# Fitting a nanobody to a Cloacibacterium acetyltransferase

This site on an acetyltransferase family protein from Cloacibacterium mixes hydrophobic side chains with lysines and glutamates. A binder has to cover the greasy surface without burying charges that lack partners. All structures and binding effects described here were computed; none were measured.

Target sequence: MEFSKLVKGFEVSEEGHKIGHIEFNIVNGVMKITHTEVDKEHSGKGIATELVKIAVEYARHKNLKVKPLCSLASHVLKKDDYSDILE

Starting nanobody: QVQLQESGGGLVQPGGSLRLSCAASGFKIKDYAMSWVRQAPEKGLEWVSTIFSAGGSTYYKDSVKGRFTVSRDNAKNTLYLQMNSLKPEDAAQYYCARLIIGIKDEDDDFQILRGQGTQVTVSS

Folding the sequences together gives this model.
Amino acid sequence: MEFSKLVKGFEVSEEGHKIGHIEFNIVNGVMKITHTEVDKEHSGKGIATELVKIAVEYARHKNLKVKPLCSLASHVLKKDDYSDILE
Amino acid sequence: QVQLQESGGGLVQPGGSLRLSCAASGFKIKDYAMSWVRQAPEKGLEWVSTIFSAGGSTYYKDSVKGRFTVSRDNAKNTLYLQMNSLKPEDAAQYYCARLIIGIKDEDDDFQILRGQGTQVTVSS
Repeated sequence: MEFSKLVKGFEVSEEGHKIGHIEFNIVNGVMKITHTEVDKEHSGKGIATELVKIAVEYARHKNLKVKPLCSLASHVLKKDDYSDILE
Repeated sequence: QVQLQESGGGLVQPGGSLRLSCAASGFKIKDYAMSWVRQAPEKGLEWVSTIFSAGGSTYYKDSVKGRFTVSRDNAKNTLYLQMNSLKPEDAAQYYCARLIIGIKDEDDDFQILRGQGTQVTVSS
């Protein structure tokens, strides 16, 4: 299971086979998470949650705020422990 | 400060078992995907196993499935790798890693957070 940085996102793969990704744009110090996708065979295994958490970790490293613009990202980030980074 | 400390490596005979531990400080492992990776002499880093923060789903490299078990104790902030039926090909320096993104382009210096590693040696 490997997570890799893309130009505007991250992907996750297993043994070289892509199983999901997250997409975002960074504008004026804000990471806008626009899409999160996981293969149906791997749904319900927490992969989408981990993709969002990795994007947030990247945003913290780069001193960005986060705006979740897709339903999966919004769901994951509703917990109070993200209030310091949400736009 | 964020730190990872691996332990539990050693010398075993083929077919033997070891349990590796990884103590984390400066962050809560419950909030992150955590991985084991290994490096044999003259080889690059090889992914071994991952445990996710949500739901605790586990993933394994095909060659270790059924022999290795990754687990964690969130109260002790510690990650484990139980290694059974060890083979000479499993000999390596083992690292735990907070699953931080590998860099694919030159404008990003984001690195895998890992400890110093612990050596596993399998002698015939």

Numbering is sequential along each chain, and residues belong to the binder unless assigned to the target. Each mutant was built from the best design so far, called the incumbent.

## 1. T50S, F52H, I101R

Originally, T50 grazed target M1, F52 lay against target M1, F3, G46, I47 and E50, and I101 met target F10 and I54. Predicted affinity diminished with these changes. No reliable pose emerged, though putting polar groups against hydrophobic surface was plausibly costly.

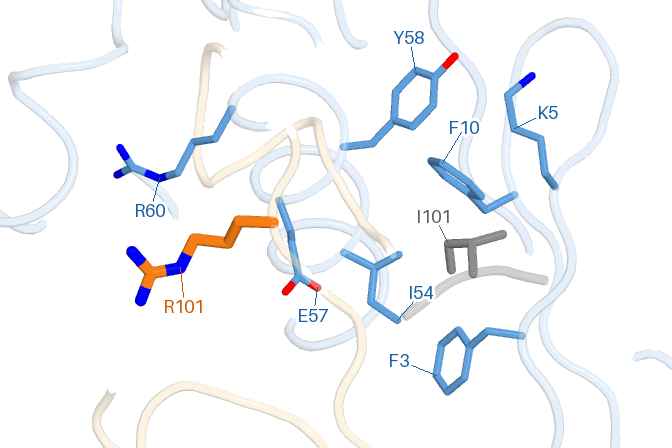
I101R overlaid on the earlier pose near target F10 and I54, with the old side chain gray, the new orange and target residues blue. Only one of the repeated predictions is pictured each time, with dashes for its possible hydrogen bonds; a bond that most other predictions lack is treated as absent in the text.

## 2. I100R, D108E, F110K

In CDR3, I100 brushed target E57, D108 hydrogen-bonded to target Y58 and paired with target K62, and F110 had no steady partner. Once changed, the nanobody became a weaker predicted binder. Its placement was too uncertain to show why.

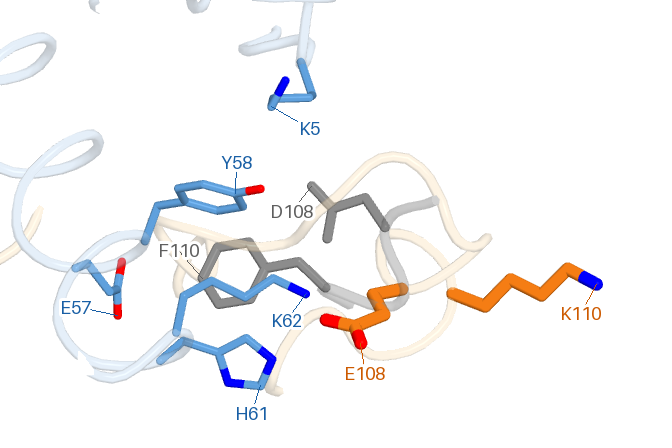
F110K and D108E overlaid on the earlier pose near target Y58 and K62.

## 3. S53E, L99M

S53 in CDR2 hydrogen-bonded to target E50 and K53, while L99 in CDR3 touched target F3. The changes compromised computed affinity. There was no dependable pose, but a glutamate beside target E50 may have been repelled.

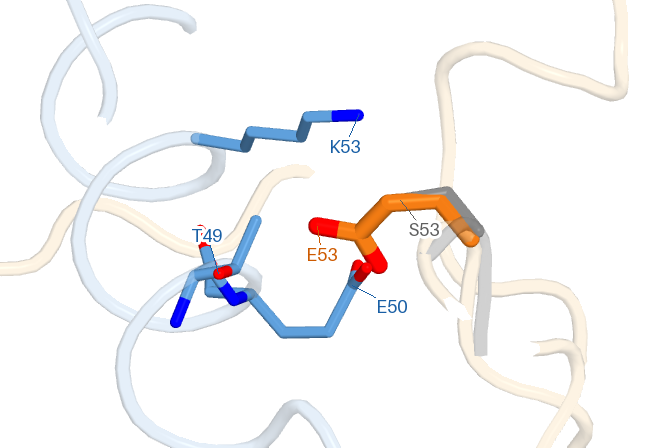
S53E overlaid on the earlier pose near target E50 and K53.

## 4. D109L, F110H

Neither original CDR3 residue contacted the target consistently. With the replacements in place, predicted binding fell. The mutant could not be placed confidently, and contacts did not explain the loss.

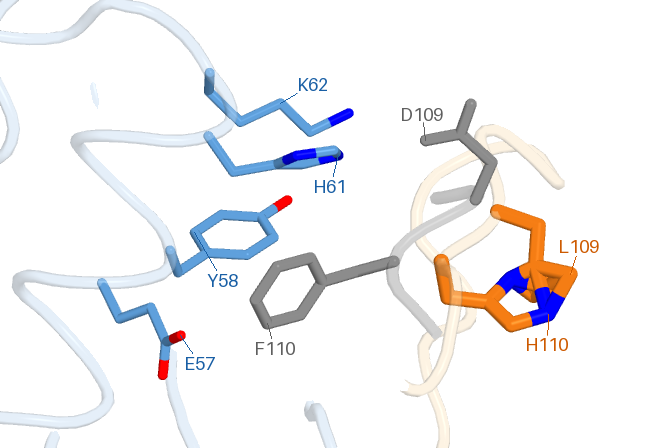
F110H and D109L with target Y58, H61 and K62.

## 5. D31Y, A54T, L99V

D31 in CDR1 skimmed target K53, and L99 met target F3. A54 touched target T49 and made a backbone hydrogen bond to target E50. By the model's reckoning, this mutant bound more weakly than the incumbent. Its pose was unresolved, and no single change could be blamed.

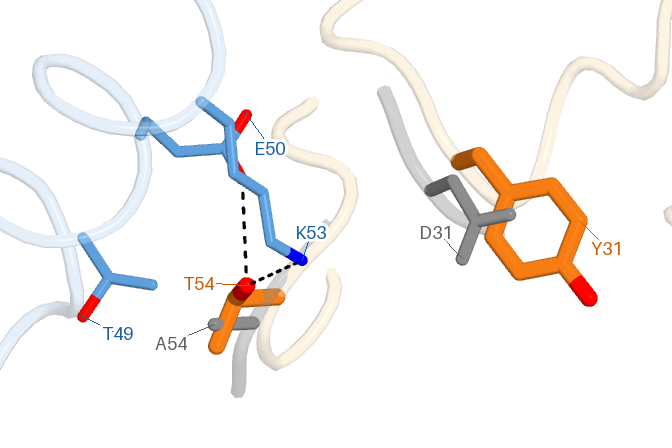
A54T and D31Y with target T49, E50 and K53.

## 6. F52L, D105S

The F52 ring in CDR2 spanned target M1, F3, G46, I47 and E50, whereas D105 in CDR3 had no lasting contact. Predicted affinity improved, and this mutant became the incumbent.

L52 kept target I47 and E50, and S105 remained free. Y59 gained target E14, while I101 left target F10 and I54. The smaller leucine may have let the interface settle differently, although removing an aspartate could also have helped.

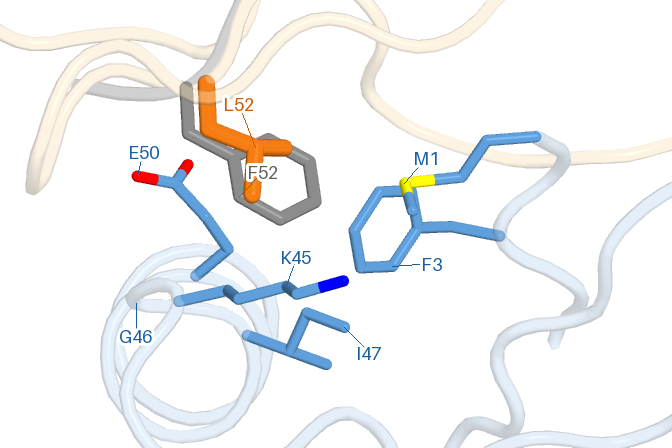
F52L with target M1, F3, I47 and E50.

## 7. L52I, S105T

L52 rested on target I47 and E50; S105 had no regular partner. Once both were replaced, the nanobody became a weaker binder in the model. I52 touched target M1, G46 and E50 but missed target I47, and S57 lost its hydrogen bond to the target K45 backbone. Isoleucine branches nearer the backbone than leucine, which may have displaced the loop.

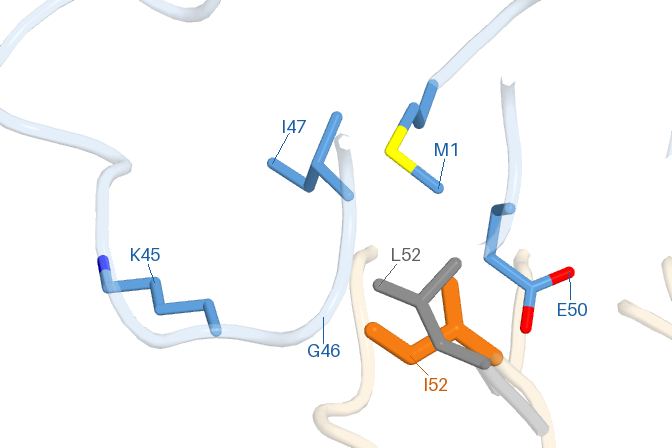
L52I with target M1, G46, I47 and E50.

## 8. K28T, G55I, E106S

These positions, one in each CDR, had made no steady contact. The changes greatly boosted predicted affinity, and all were carried forward in the new incumbent.

I55 now leaned on target K45, and D108 regained its packing and hydrogen bond with target Y58, although A54 left target T49. Lysine's hydrocarbon stem offers real packing surface, making I55 a plausible contributor. T28 and S106 stayed unengaged, but indirect effects could not be excluded.

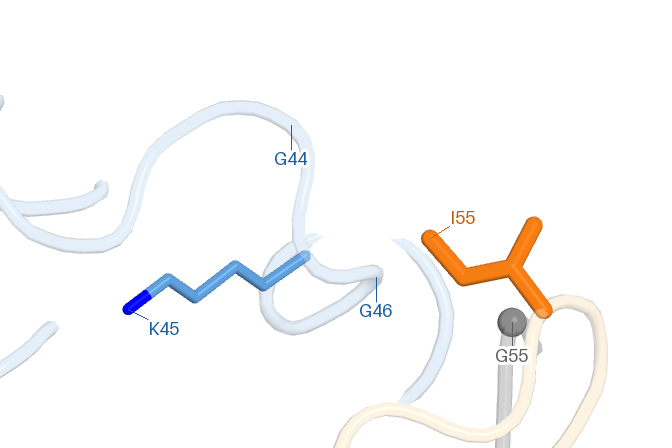
G55I with target G44, K45 and G46.

## 9. I55G, I103D

I55 covered target K45, while I103 in CDR3 lacked a stable contact. With these changes in place, modelled binding fell. Neither new residue engaged the target, though L52 picked up target G46. This supported a role for I55 without separating it from the added charge at 103.

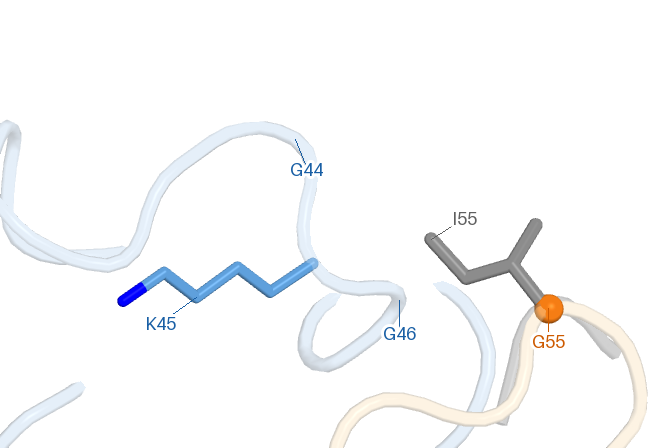
I55G with target G44, K45 and G46.

## 10. I55G, L99R, I103D

This mutant repeated the previous changes and also replaced L99, which touched target F3. The model judged it a weaker binder than the incumbent. R99 reached target I54 and formed a salt bridge with target E57, but position 55 lost its packing and D108 its bridge to target K62. The new ion pair apparently could not offset the losses.

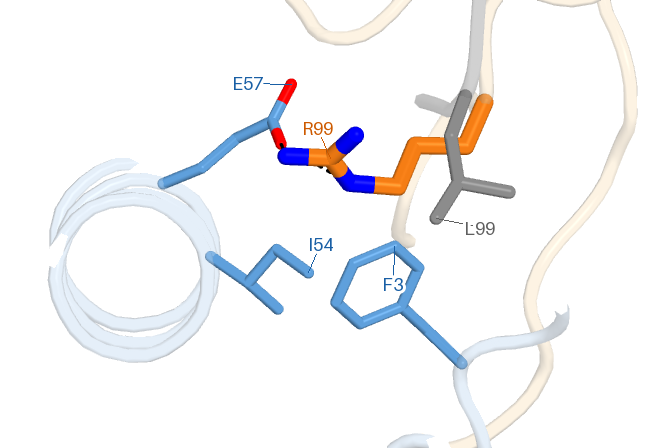
L99R with target F3, I54 and E57.

## 11. I100F, I101L, F110G

In this incumbent, I100 grazed target E57, I101 lay along target E57, Y58 and H61, and F110 now nestled against target F3, S4, F10 and I54. Predicted affinity diminished sharply with the changes.

F100 packed against target E57, but L101 disengaged, G110 only brushed target H61, and D108 lost target Y58. Removing the ring at 110 probably cost CDR3 a hydrophobic anchor, though that change was not isolated.

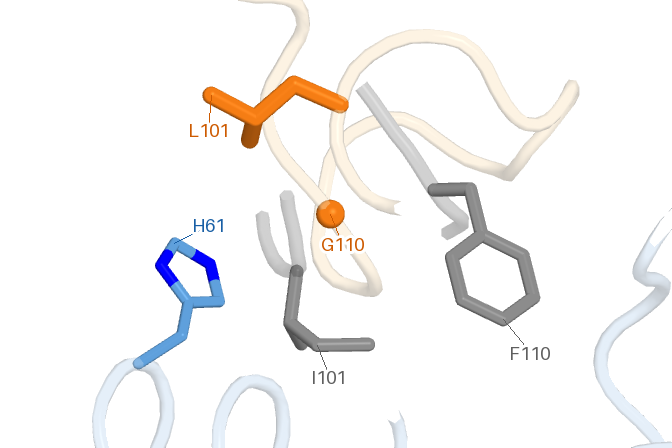
I101L and F110G near target H61, with the old binder overlaid on the new pose.

## 12. Y59N, L99V, F110W

Y59 contacted target M1, E14 and I47 and hydrogen-bonded to target H42; L99 and F110 shared target F3. Once changed, the nanobody became a far weaker predicted binder.

N59 kept only target M1, V99 added target I54, and W110 sat on target F10 and Y58. New hydrogen bonds from A33 and T50 seemingly could not make up for the missing tyrosine and rearranged aromatic packing.

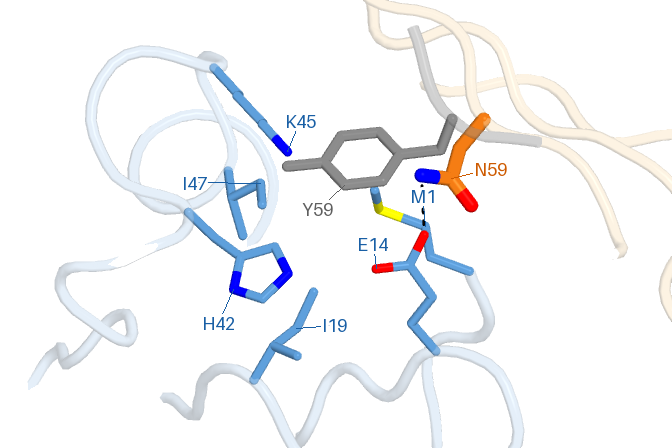
Y59N with target M1, E14, H42 and I47.

## 13. L99E, I101L

L99 adjoined target F3, and I101 lined the target helix at E57, Y58 and H61. The changes severely compromised computed affinity. No trustworthy pose resulted; burying a carboxylate against phenylalanine and reshaping position 101 were both possible costs.

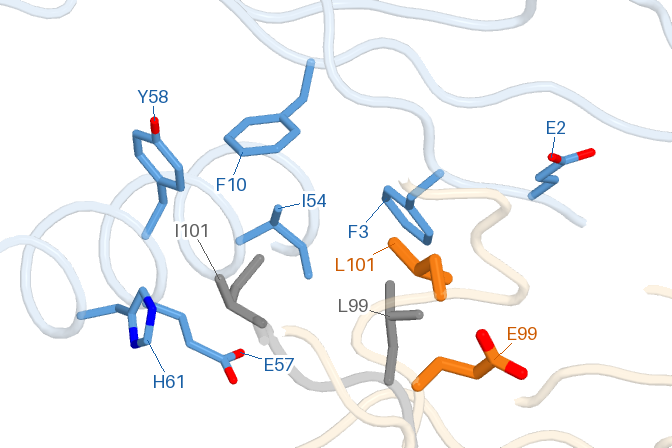
I101L and L99E overlaid on the earlier pose near target F3, E57 and Y58.

## 14. T50H, I100H, D108Q

T50 touched target M1, I100 skimmed target E57, and D108 held target Y58 and K62. With the replacements in place, predicted binding fell steeply. The pose was uncertain, but neutral glutamine cannot form aspartate's salt bridge, which may have contributed.

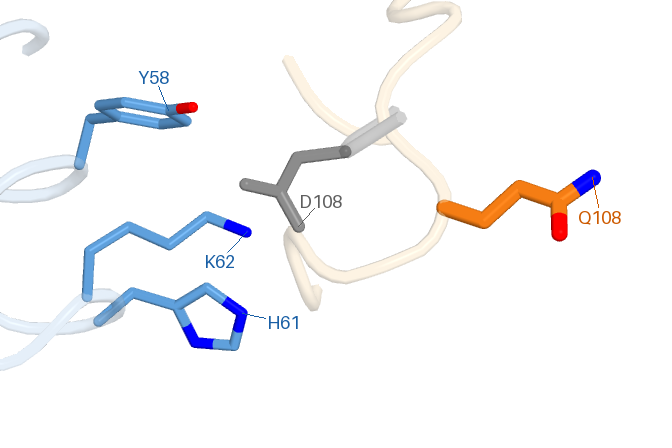
D108Q with target Y58, H61 and K62.

## 15. I55G, I100L, I101L

I55 met target K45, I100 brushed target E57, and I101 followed that same target helix. By the model's reckoning, the mutant bound far more weakly than the incumbent.

G55 lost contact, both leucines merely grazed the target's N-terminal residues, and D107 replaced D108 in hydrogen-bonding to target Y58. CDR3 appeared to have shifted, suggesting that shape mattered even with hydrophobicity conserved.

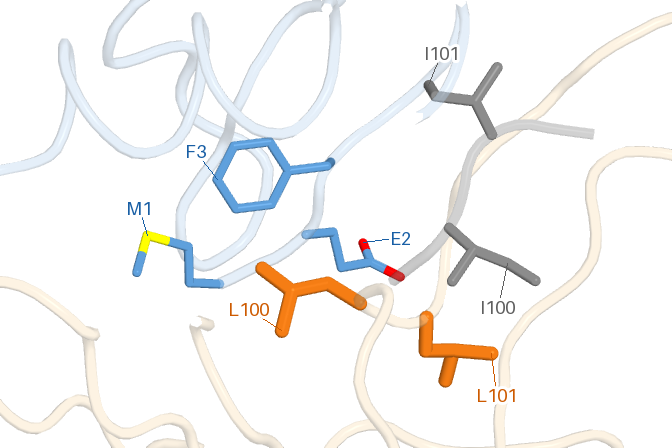
I101L and I100L near target M1, E2 and F3, with the old binder overlaid on the new pose.

## 16. L52H, I100N, F110S

L52 sat against target M1, I47 and E50, I100 lightly met target E57, and F110 covered the patch around target F10. Computed affinity diminished greatly. No convincing pose was found; the polar replacements likely matched the hydrophobic patches poorly.

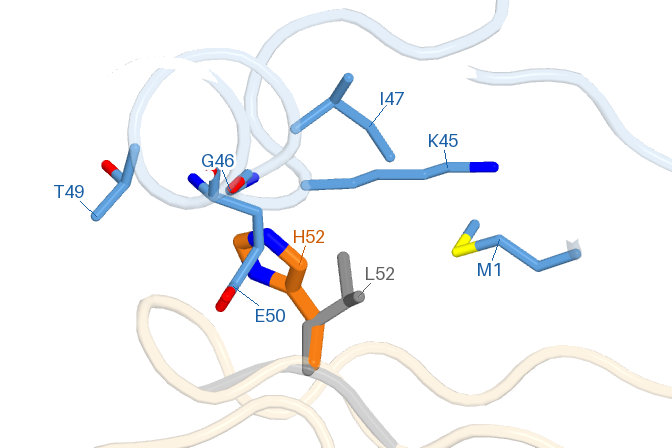
L52H overlaid on the earlier pose near target M1, I47 and E50.

## 17. A33R, T50L, I103D

A33 in CDR1 scarcely reached target E50, T50 met target M1, and I103 had no steady partner. Once changed, the nanobody became a much weaker predicted binder.

Yet R33 bridged to target E50 and E57 and packed against target F3 and I54, while L50 kept target M1. Framework residues W47 and D62 lost, respectively, packing with target M1 and a backbone hydrogen bond to target E15. Those losses, stripping water from arginine, or the unengaged D103 may have outweighed the gains.

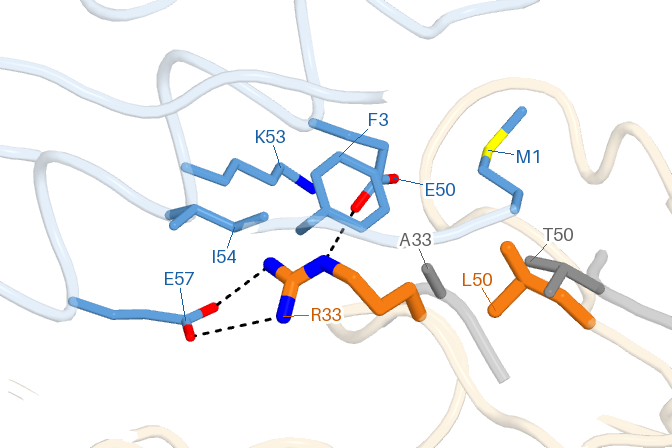
A33R and T50L with target M1, F3, E50 and E57.

## What this target wants

Mutant 8 was the best design, carrying K28T, F52L, G55I, D105S and E106S. It was predicted to bind far better than the start, with moderate confidence in its interface.

Final sequence: QVQLQESGGGLVQPGGSLRLSCAASGFTIKDYAMSWVRQAPEKGLEWVSTILSAIGSTYYKDSVKGRFTVSRDNAKNTLYLQMNSLKPEDAAQYYCARLIIGIKSSDDDFQILRGQGTQVTVSS

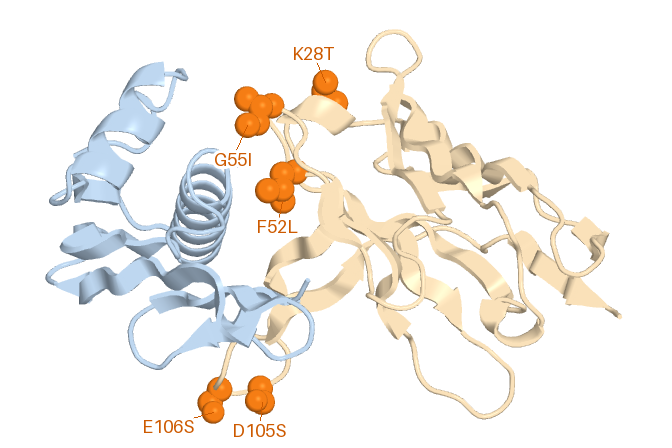
The final complex, with the target pale blue, the binder pale orange and changed side chains as orange spheres.

In CDR2, the predictions favored leucine at 52 against target I47, isoleucine at 55 along target K45, and tyrosine at 59 beside target H42. Small hydroxyl side chains at 53 and 57 supplied hydrogen bonds, and framework W47, K61 and D62 gathered around target E15. In CDR3, they favored aliphatic L99 and I101, phenylalanine at 110 on target F3, F10 and I54, and aspartate at 108 for target Y58 and K62.

They disfavored mutants with polar residues at 52, 99 or 110, altered branching at 52 or 101, or new salt bridges accompanied by lost contacts elsewhere. Because every mutant combined changes, these single-position preferences remain inferences.